Substitutions in a minibinder designed against barstar

The target is barstar, the inhibitor of the RNase barnase, from Bacteroidota.

Target sequence: MGCMPKWERSHYLYKRKSAMEQQIIINGDVISDIPSFYREINRVFMAGEDWQLGDSLDAFNDLLYGGFGVIKNAGPVVLLWRNMERSRTALGYDVTKRYYEEKLLPDSPFNKEHFREKLDELNNGTGQTYFDILLEIIAAHPNITLQSIS

Starting binder sequence: MKKELEKVIKVYLKLKERLEKRDDPKFPRPLAASAKIPLDENDPKDKVDIRIVREGDKFLVRIDPNGDDDGDNYPLEEMSVEEAIEKIKKVVE

Modelled complex:
Amino acid sequence: MGCMPKWERSHYLYKRKSAMEQQIIINGDVISDIPSFYREINRVFMAGEDWQLGDSLDAFNDLLYGGFGVIKNAGPVVLLWRNMERSRTALGYDVTKRYYEEKLLPDSPFNKEHFREKLDELNNGTGQTYFDILLEIIAAHPNITLQSIS
Amino acid sequence: MKKELEKVIKVYLKLKERLEKRDDPKFPRPLAASAKIPLDENDPKDKVDIRIVREGDKFLVRIDPNGDDDGDNYPLEEMSVEEAIEKIKKVVE
């Protein structure tokens, strides 16, 4: 499974294939925590922009609607996630727990009731990890197909 | 400086326009948008963070120097376009 096809060739068939299905590769090898996830997302999706996507789940959701960055419209997209299981582990229980705990620090400006509820759900085994939430966001965009690759 | 200010305002307006287009288009619009806008290519810490959340007809905004916010459910403030531009000017100066 390769990277996105080389579309610079002026072959009509390649242009039609690329326009009908866009392939985007996320490199799970460089994702070790939440900041590194958003660095990879910005590298892959925002290279043609003079601004960067913010480090938030809402921003990631906005990105997947298309209209800026590498996804120009709501056409079919295949997200190829390299080493996806490594990303699942990196954005798993421990990272998610620390994420919620940081929002609950005494001087934190965040909505503490929300994050306390999320932390409680995680601790009792009913909560989602950060990776689970990312998958849920991707699944909410029917034009996007997620595939795990090596 | 003047080019950096125009860049930040342009990004803000672009994000707000995306959220305003909630009428019945072919493509759903997101309810929230977030951007980090670099001010100096040689200093990655010199940036502005903008977050906009649409709640009905209200637009809740955060404009923050240095881009230190990285989570959801941030405290946000209702701002008009004019108020947001004034905040951007203060932050970029």

All structures and outcomes described here are computed predictions, and none has been measured experimentally.

The first mutant changes binder Ser34 to Arg in the first strand, where the serine's backbone hydrogen-bonds to that of target Gly54. Versus the starting design, which serves as the reference, it is predicted to bind far worse. No reliable pose emerges, so there are no contacts to explain the loss, and the substitution is dropped.

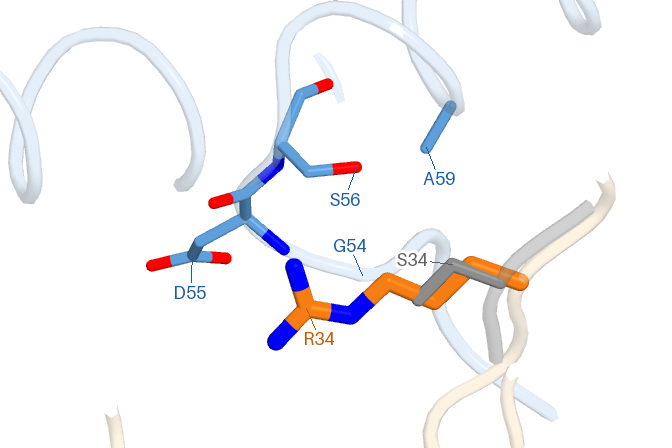
Ser34 to Arg, laid onto the earlier pose near target Gly54, Asp55, Ser56 and Ala59, with the old side chain gray, the new one orange and target residues blue. Each close-up shows one of several predicted models, with close polar atoms joined by dashes; some don't hold up in repeat predictions, and the text doesn't count them.

Changing Ser34 to Glu places an acid at the same backbone pairing with target Gly54. This form is predicted to perform better than the reference. The glutamate preserves the pairing, rests against Gly54 and hydrogen-bonds to target Ser56, which may help secure the strand. This mutant becomes the reference.

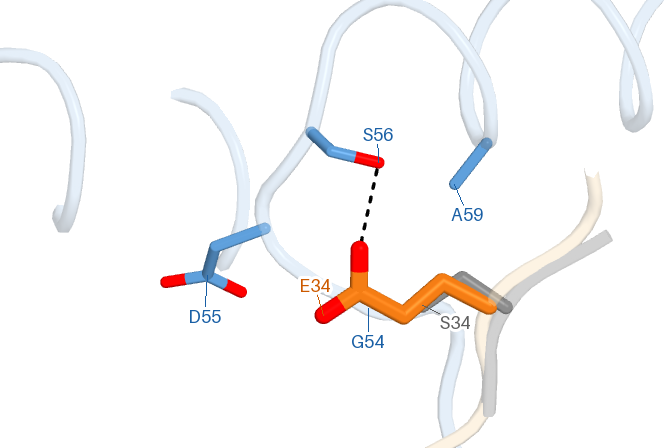
Ser34 to Glu, beside target Gly54, Asp55, Ser56 and Ala59.

In the binder's second strand, Arg51 to Tyr replaces a residue that forms a salt bridge with target Asp58. The variant appears, in the model, to bind more strongly than the reference. The tyrosine hydrogen-bonds to Asp58, while binder Ile37 replaces Leu15 against target Trp51 and binder Arg22 loses its salt bridge to target Asp62. A stiffer side chain may engage Asp58 at less cost in flexibility. Tyr51 joins Glu34 in the reference.

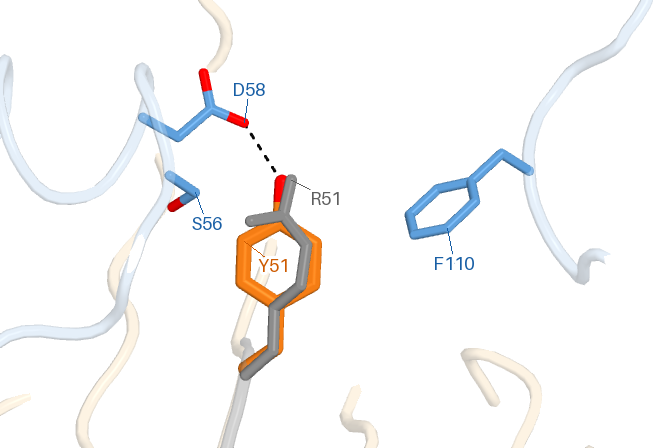
Arg51 to Tyr, with target Ser56, Asp58 and Phe110.

Asn73 to Gly removes a side chain from a binder loop where it has no lasting contact with the target. The result is no shift in predicted binding. Glycine is equally detached, which probably explains the indifference, and the reference keeps Asn73.

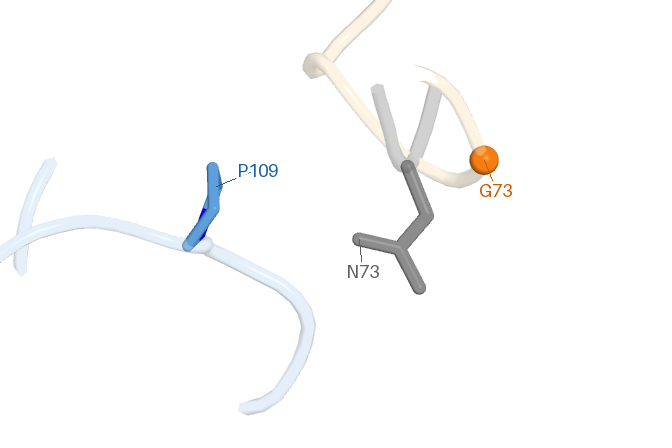
Asn73 to Gly, with target Pro109.

Nearby, Pro75 to Leu alters another binder loop residue without a regular partner on the target. Compared with the reference, the mutant is expected to bind about equally well. The leucine only grazes target Pro109, presumably burying too little surface to matter, and is not adopted.

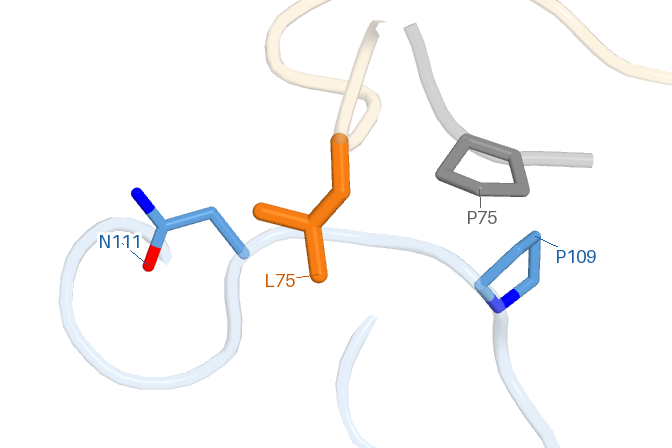
Pro75 to Leu, with the old binder laid onto the new pose near target Pro109 and Asn111.

Lys36 to Thr shortens a first-strand binder residue that pairs with the backbone of target Gln52, lies against Gln52 and Gly54, and forms a salt bridge with target Asp55. In the prediction, this form performs worse than the reference. Threonine retains only the backbone pairing, suggesting that the length and positive charge of lysine are useful along this stretch of target loop. Lys36 stays.

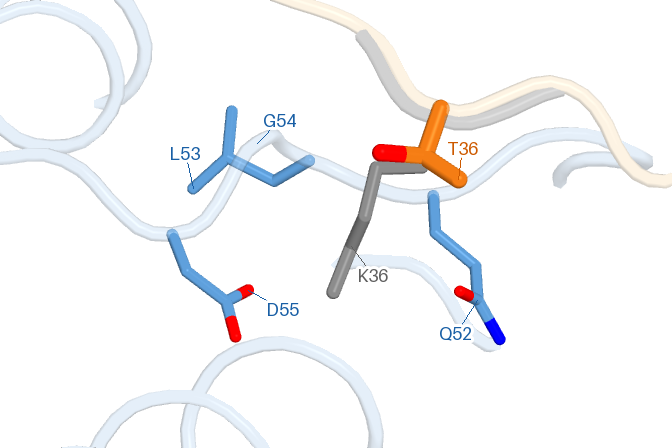
Lys36 to Thr, alongside target Gln52, Leu53, Gly54 and Asp55.

On the same strand, Ala32 to Thr enlarges a binder residue that sits against target Asp58. The modelled variant seems to bind far less strongly than the reference. Threonine still meets Asp58, but binder Arg29 loses its contacts with target Leu57, Asn61 and Ile137. A side chain that branches so near the backbone may displace the neighbouring binder loop, and the alanine is kept.

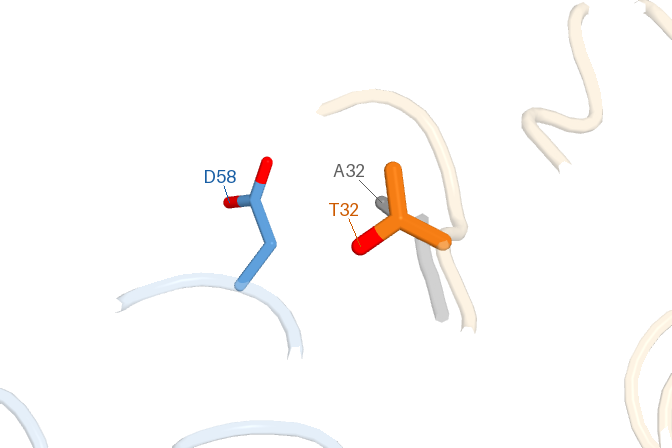
Ala32 to Thr, with target Asp58.

Glu34 to Arg reverses the charge of the binder residue that pairs with target Gly54 and hydrogen-bonds to Ser56. Introducing it leaves predicted binding essentially unchanged, and Glu34 remains. Arginine keeps the pairing and packing with Gly54 but loses the bond to Ser56. This sequence differs from the poorly performing first mutant only in having Tyr51 for Arg51, so tolerance of Arg34 depends on that position, perhaps because arginines on neighbouring strands crowd or repel each other.

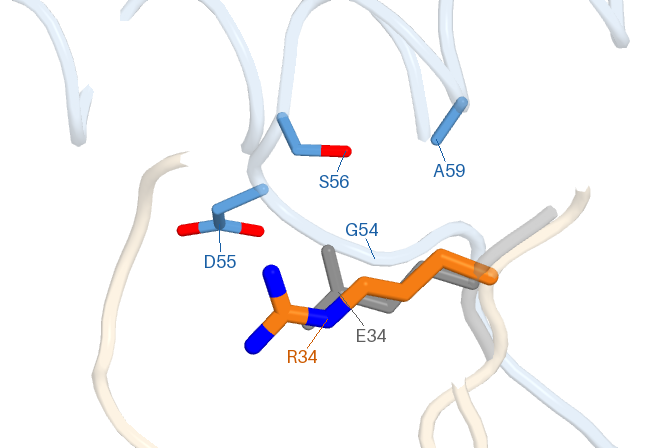
Glu34 to Arg, beside target Gly54, Asp55, Ser56 and Ala59.

In the binder's first helix, Lys7 to Arg exchanges a residue that touches target Asp50 and hydrogen-bonds to its backbone. Relative to the reference, computed binding is about the same. Arginine reproduces these interactions, so either long, basic donor appears adequate. Lys7 is retained.

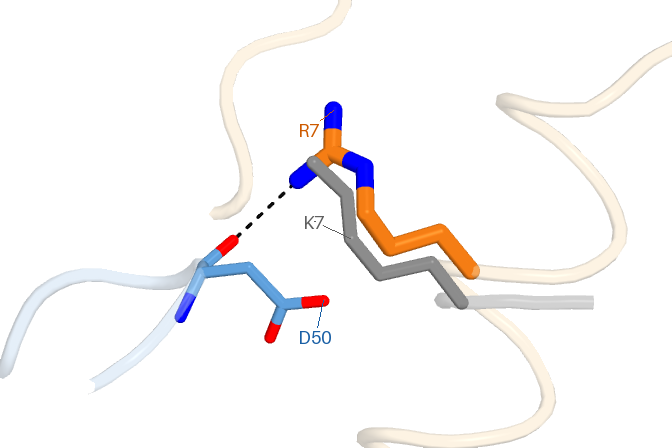
Lys7 to Arg, with target Asp50.

Glu34 to Asp shortens the binder acid that contacts target Gly54 and Ser56. This form is predicted to perform on a par with the reference. Aspartate maintains those contacts and also meets target Ala59. The shorter acid apparently does the same job, and the reference is unchanged.

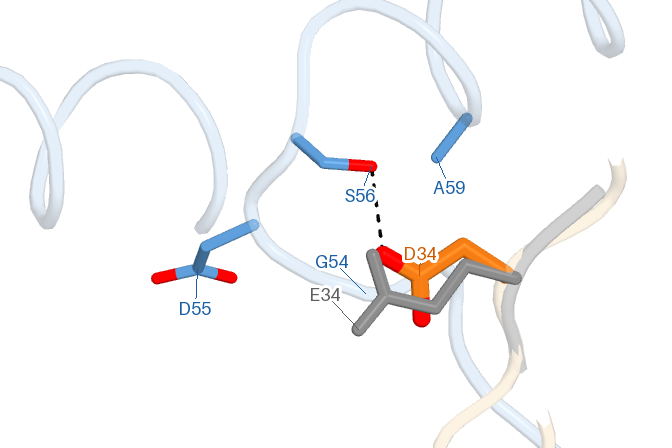
Glu34 to Asp, near target Gly54, Asp55, Ser56 and Ala59.

Ala32 to Arg puts a long, basic side chain where the binder's alanine rests on target Asp58. The model suggests that this variant binds about as strongly as the reference, and it is not carried forward. Arginine adds a salt bridge to Asp58, possibly offset by losses such as the contact of binder Arg29 with target Ile137. Arg29 does stay against target Leu57 and Asn61, which fits the idea that threonine's difficulty lies in its shape more than its size.

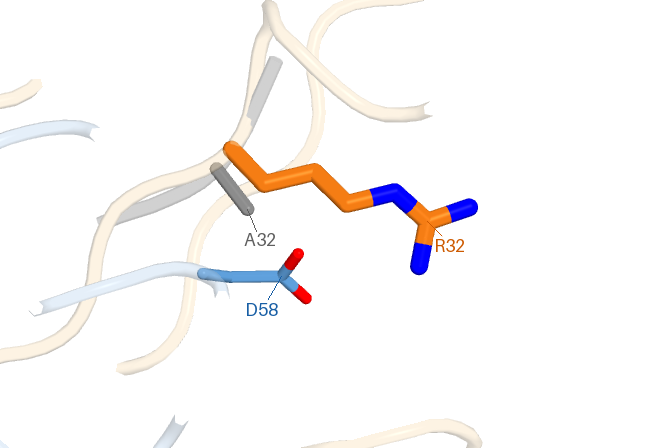
Ala32 to Arg, with target Asp58.

Tyr51 to Thr replaces the binder's aromatic hydrogen-bond partner for target Asp58 with a smaller hydroxyl-bearing residue. What follows is a large decline in predicted binding. Threonine makes no persistent target contact, and binder Arg29 again leaves target Leu57, Asn61 and Ile137. The position probably needs the reach to Asp58 that tyrosine and arginine both have. Tyr51 stays.

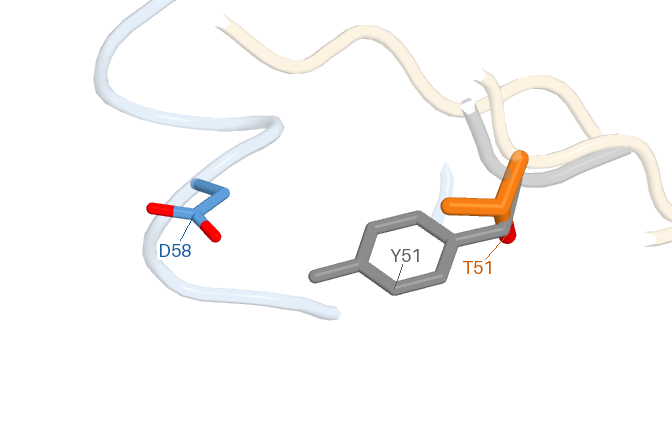
Tyr51 to Thr, with target Asp58.

Glu34 to Ser restores the binder's original residue in place of the acid touching target Gly54 and Ser56. Versus the reference, it is predicted to bind equally well, and Glu34 is kept. Serine holds only the backbone pairing, while binder Asp70 picks up contacts with target Ser56 and Tyr99. The earlier advantage of glutamate thus seems to depend on binder Arg51, whose charge it may have balanced.

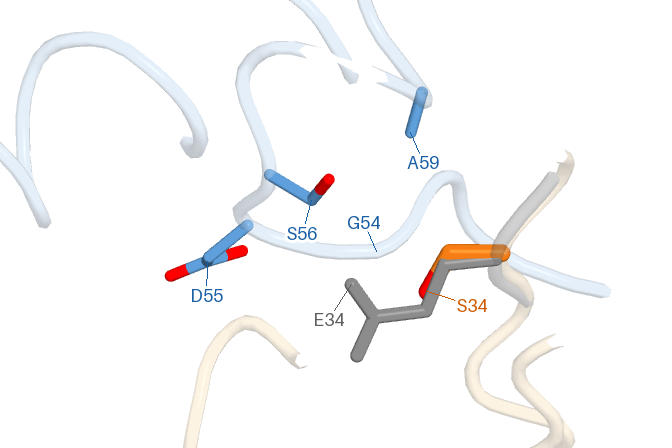
Glu34 to Ser, beside target Gly54, Asp55, Ser56 and Ala59.

Ala35 to Gln brings an amide into the binder's first strand, where the alanine lies against target Trp51. The predicted performance of this form is worse than that of the reference. Glutamine touches and hydrogen-bonds to Trp51, but binder Arg18 loses its hydrogen bonds to the backbone of target Asp62 and Gly66. Accommodating a larger, polar group may disturb the fit, and the substitution is set aside.

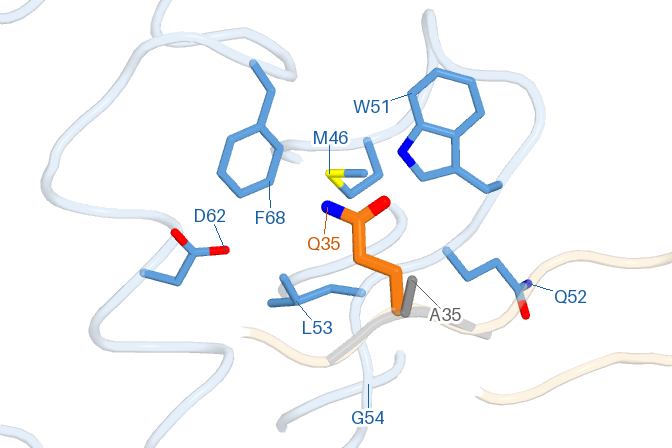
Ala35 to Gln, among target residues including Met46, Trp51, Asp62 and Phe68.

Ala35 to Asn sets a shorter amide at the same contact with target Trp51. By prediction, this variant binds far less strongly than the reference. It cannot be placed on the target with confidence, so contacts offer no explanation. Taken together, the amides suggest that this site prefers a small, nonpolar residue, and Ala35 remains.

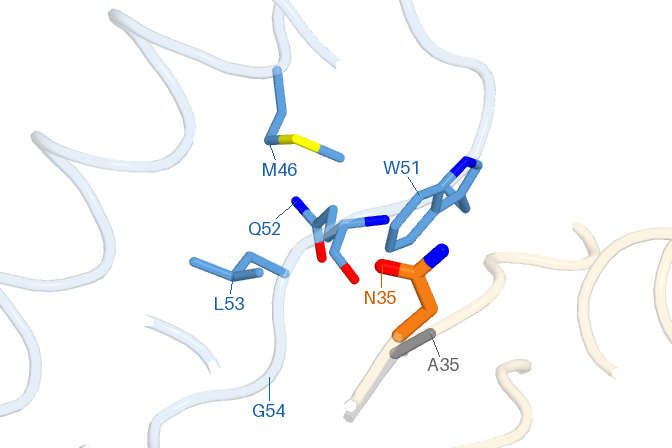
Ala35 to Asn, laid onto the earlier pose near target Met46, Trp51, Gln52, Leu53 and Gly54.

In the binder's third strand, Arg62 to His changes a residue that only brushes target Phe110. The substitution brings no appreciable shift in computed binding. Histidine has no stable target contact, implying that the original one contributes little, and it is not adopted.

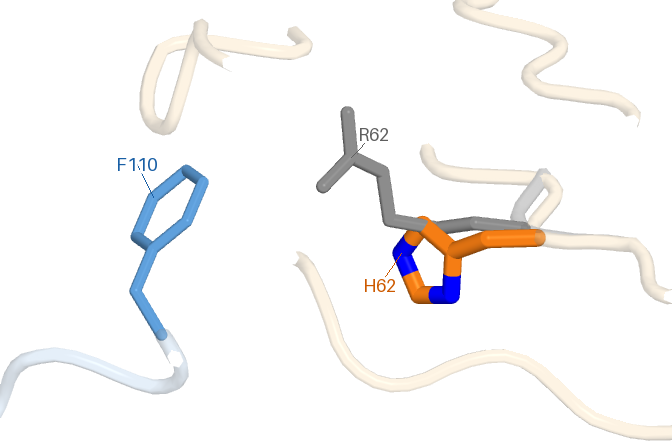
Arg62 to His, with target Phe110.

Ala33 to Ser adds a hydroxyl to a first-strand binder residue in marginal contact with target Asp62. Set against the reference, the mutant is expected to bind about as well. Serine sits against Asp62 and hydrogen-bonds to it, but the bond may merely repay the cost of removing water from both groups. Ala33 is kept.

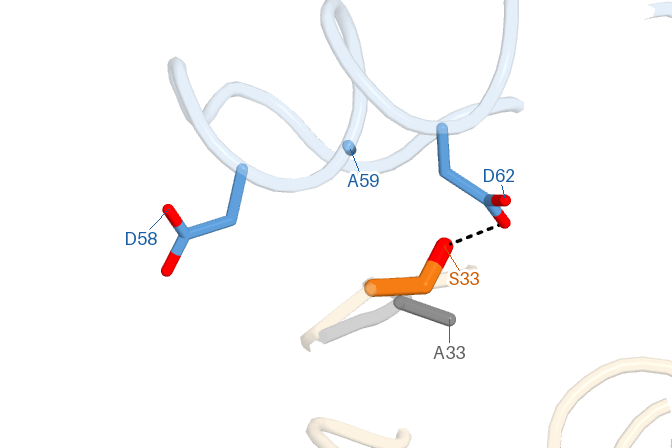
Ala33 to Ser, with target Asp58, Ala59 and Asp62.

The best design overall carries Ser34 to Glu and Arg51 to Tyr. It is predicted to bind far better than the starting design, and its interface is modelled with confidence.

Final binder sequence: MKKELEKVIKVYLKLKERLEKRDDPKFPRPLAAEAKIPLDENDPKDKVDIYIVREGDKFLVRIDPNGDDDGDNYPLEEMSVEEAIEKIKKVVE

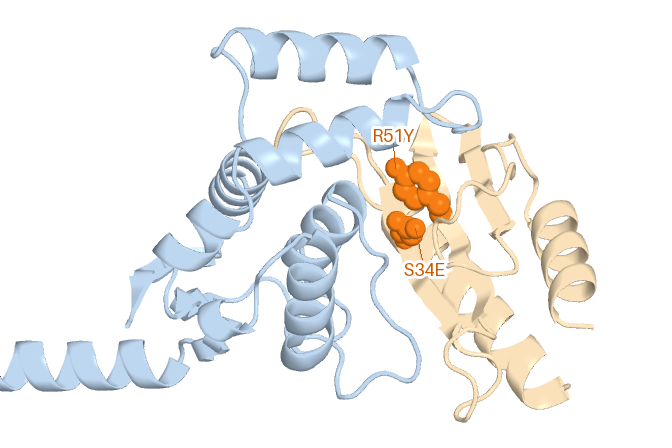
The final complex, with the target pale blue, the binder pale orange and the substituted side chains Glu34 and Tyr51 as orange spheres.

The predictions favor a binder whose first strand pairs, through the backbone at positions 34 and 36, with target Gly54 and Gln52. Along that strand, they prefer a small, nonpolar Ala35 against target Trp51 and a long, basic Lys36 reaching target Asp55. At binder position 51 they favor a side chain long enough to engage target Asp58, with tyrosine ahead of arginine. Once that tyrosine is present, position 34 accepts glutamate, aspartate, serine or arginine, and position 32 accepts alanine or arginine.

Around this core, binder Val11 and Ile37 lie against target Trp51, lysine or arginine at binder position 7 meets target Asp50, and binder Arg18 engages target Asp62, Gly66 and Phe68. Binder Arg29 forms a salt bridge with target Asp58 and lies across Leu57, Asn61 and Ile137. Loss of that packing accompanies large predicted declines, although no mutant tests Arg29 directly.

The predictions argue against threonine at binder positions 32, 36 and 51, amides at 35, and arginines at 34 and 51 together. They show no gain from the peripheral substitutions at 62, 73 and 75, and favor preserving the fit of the strand and its adjoining loop over simply adding polar contacts.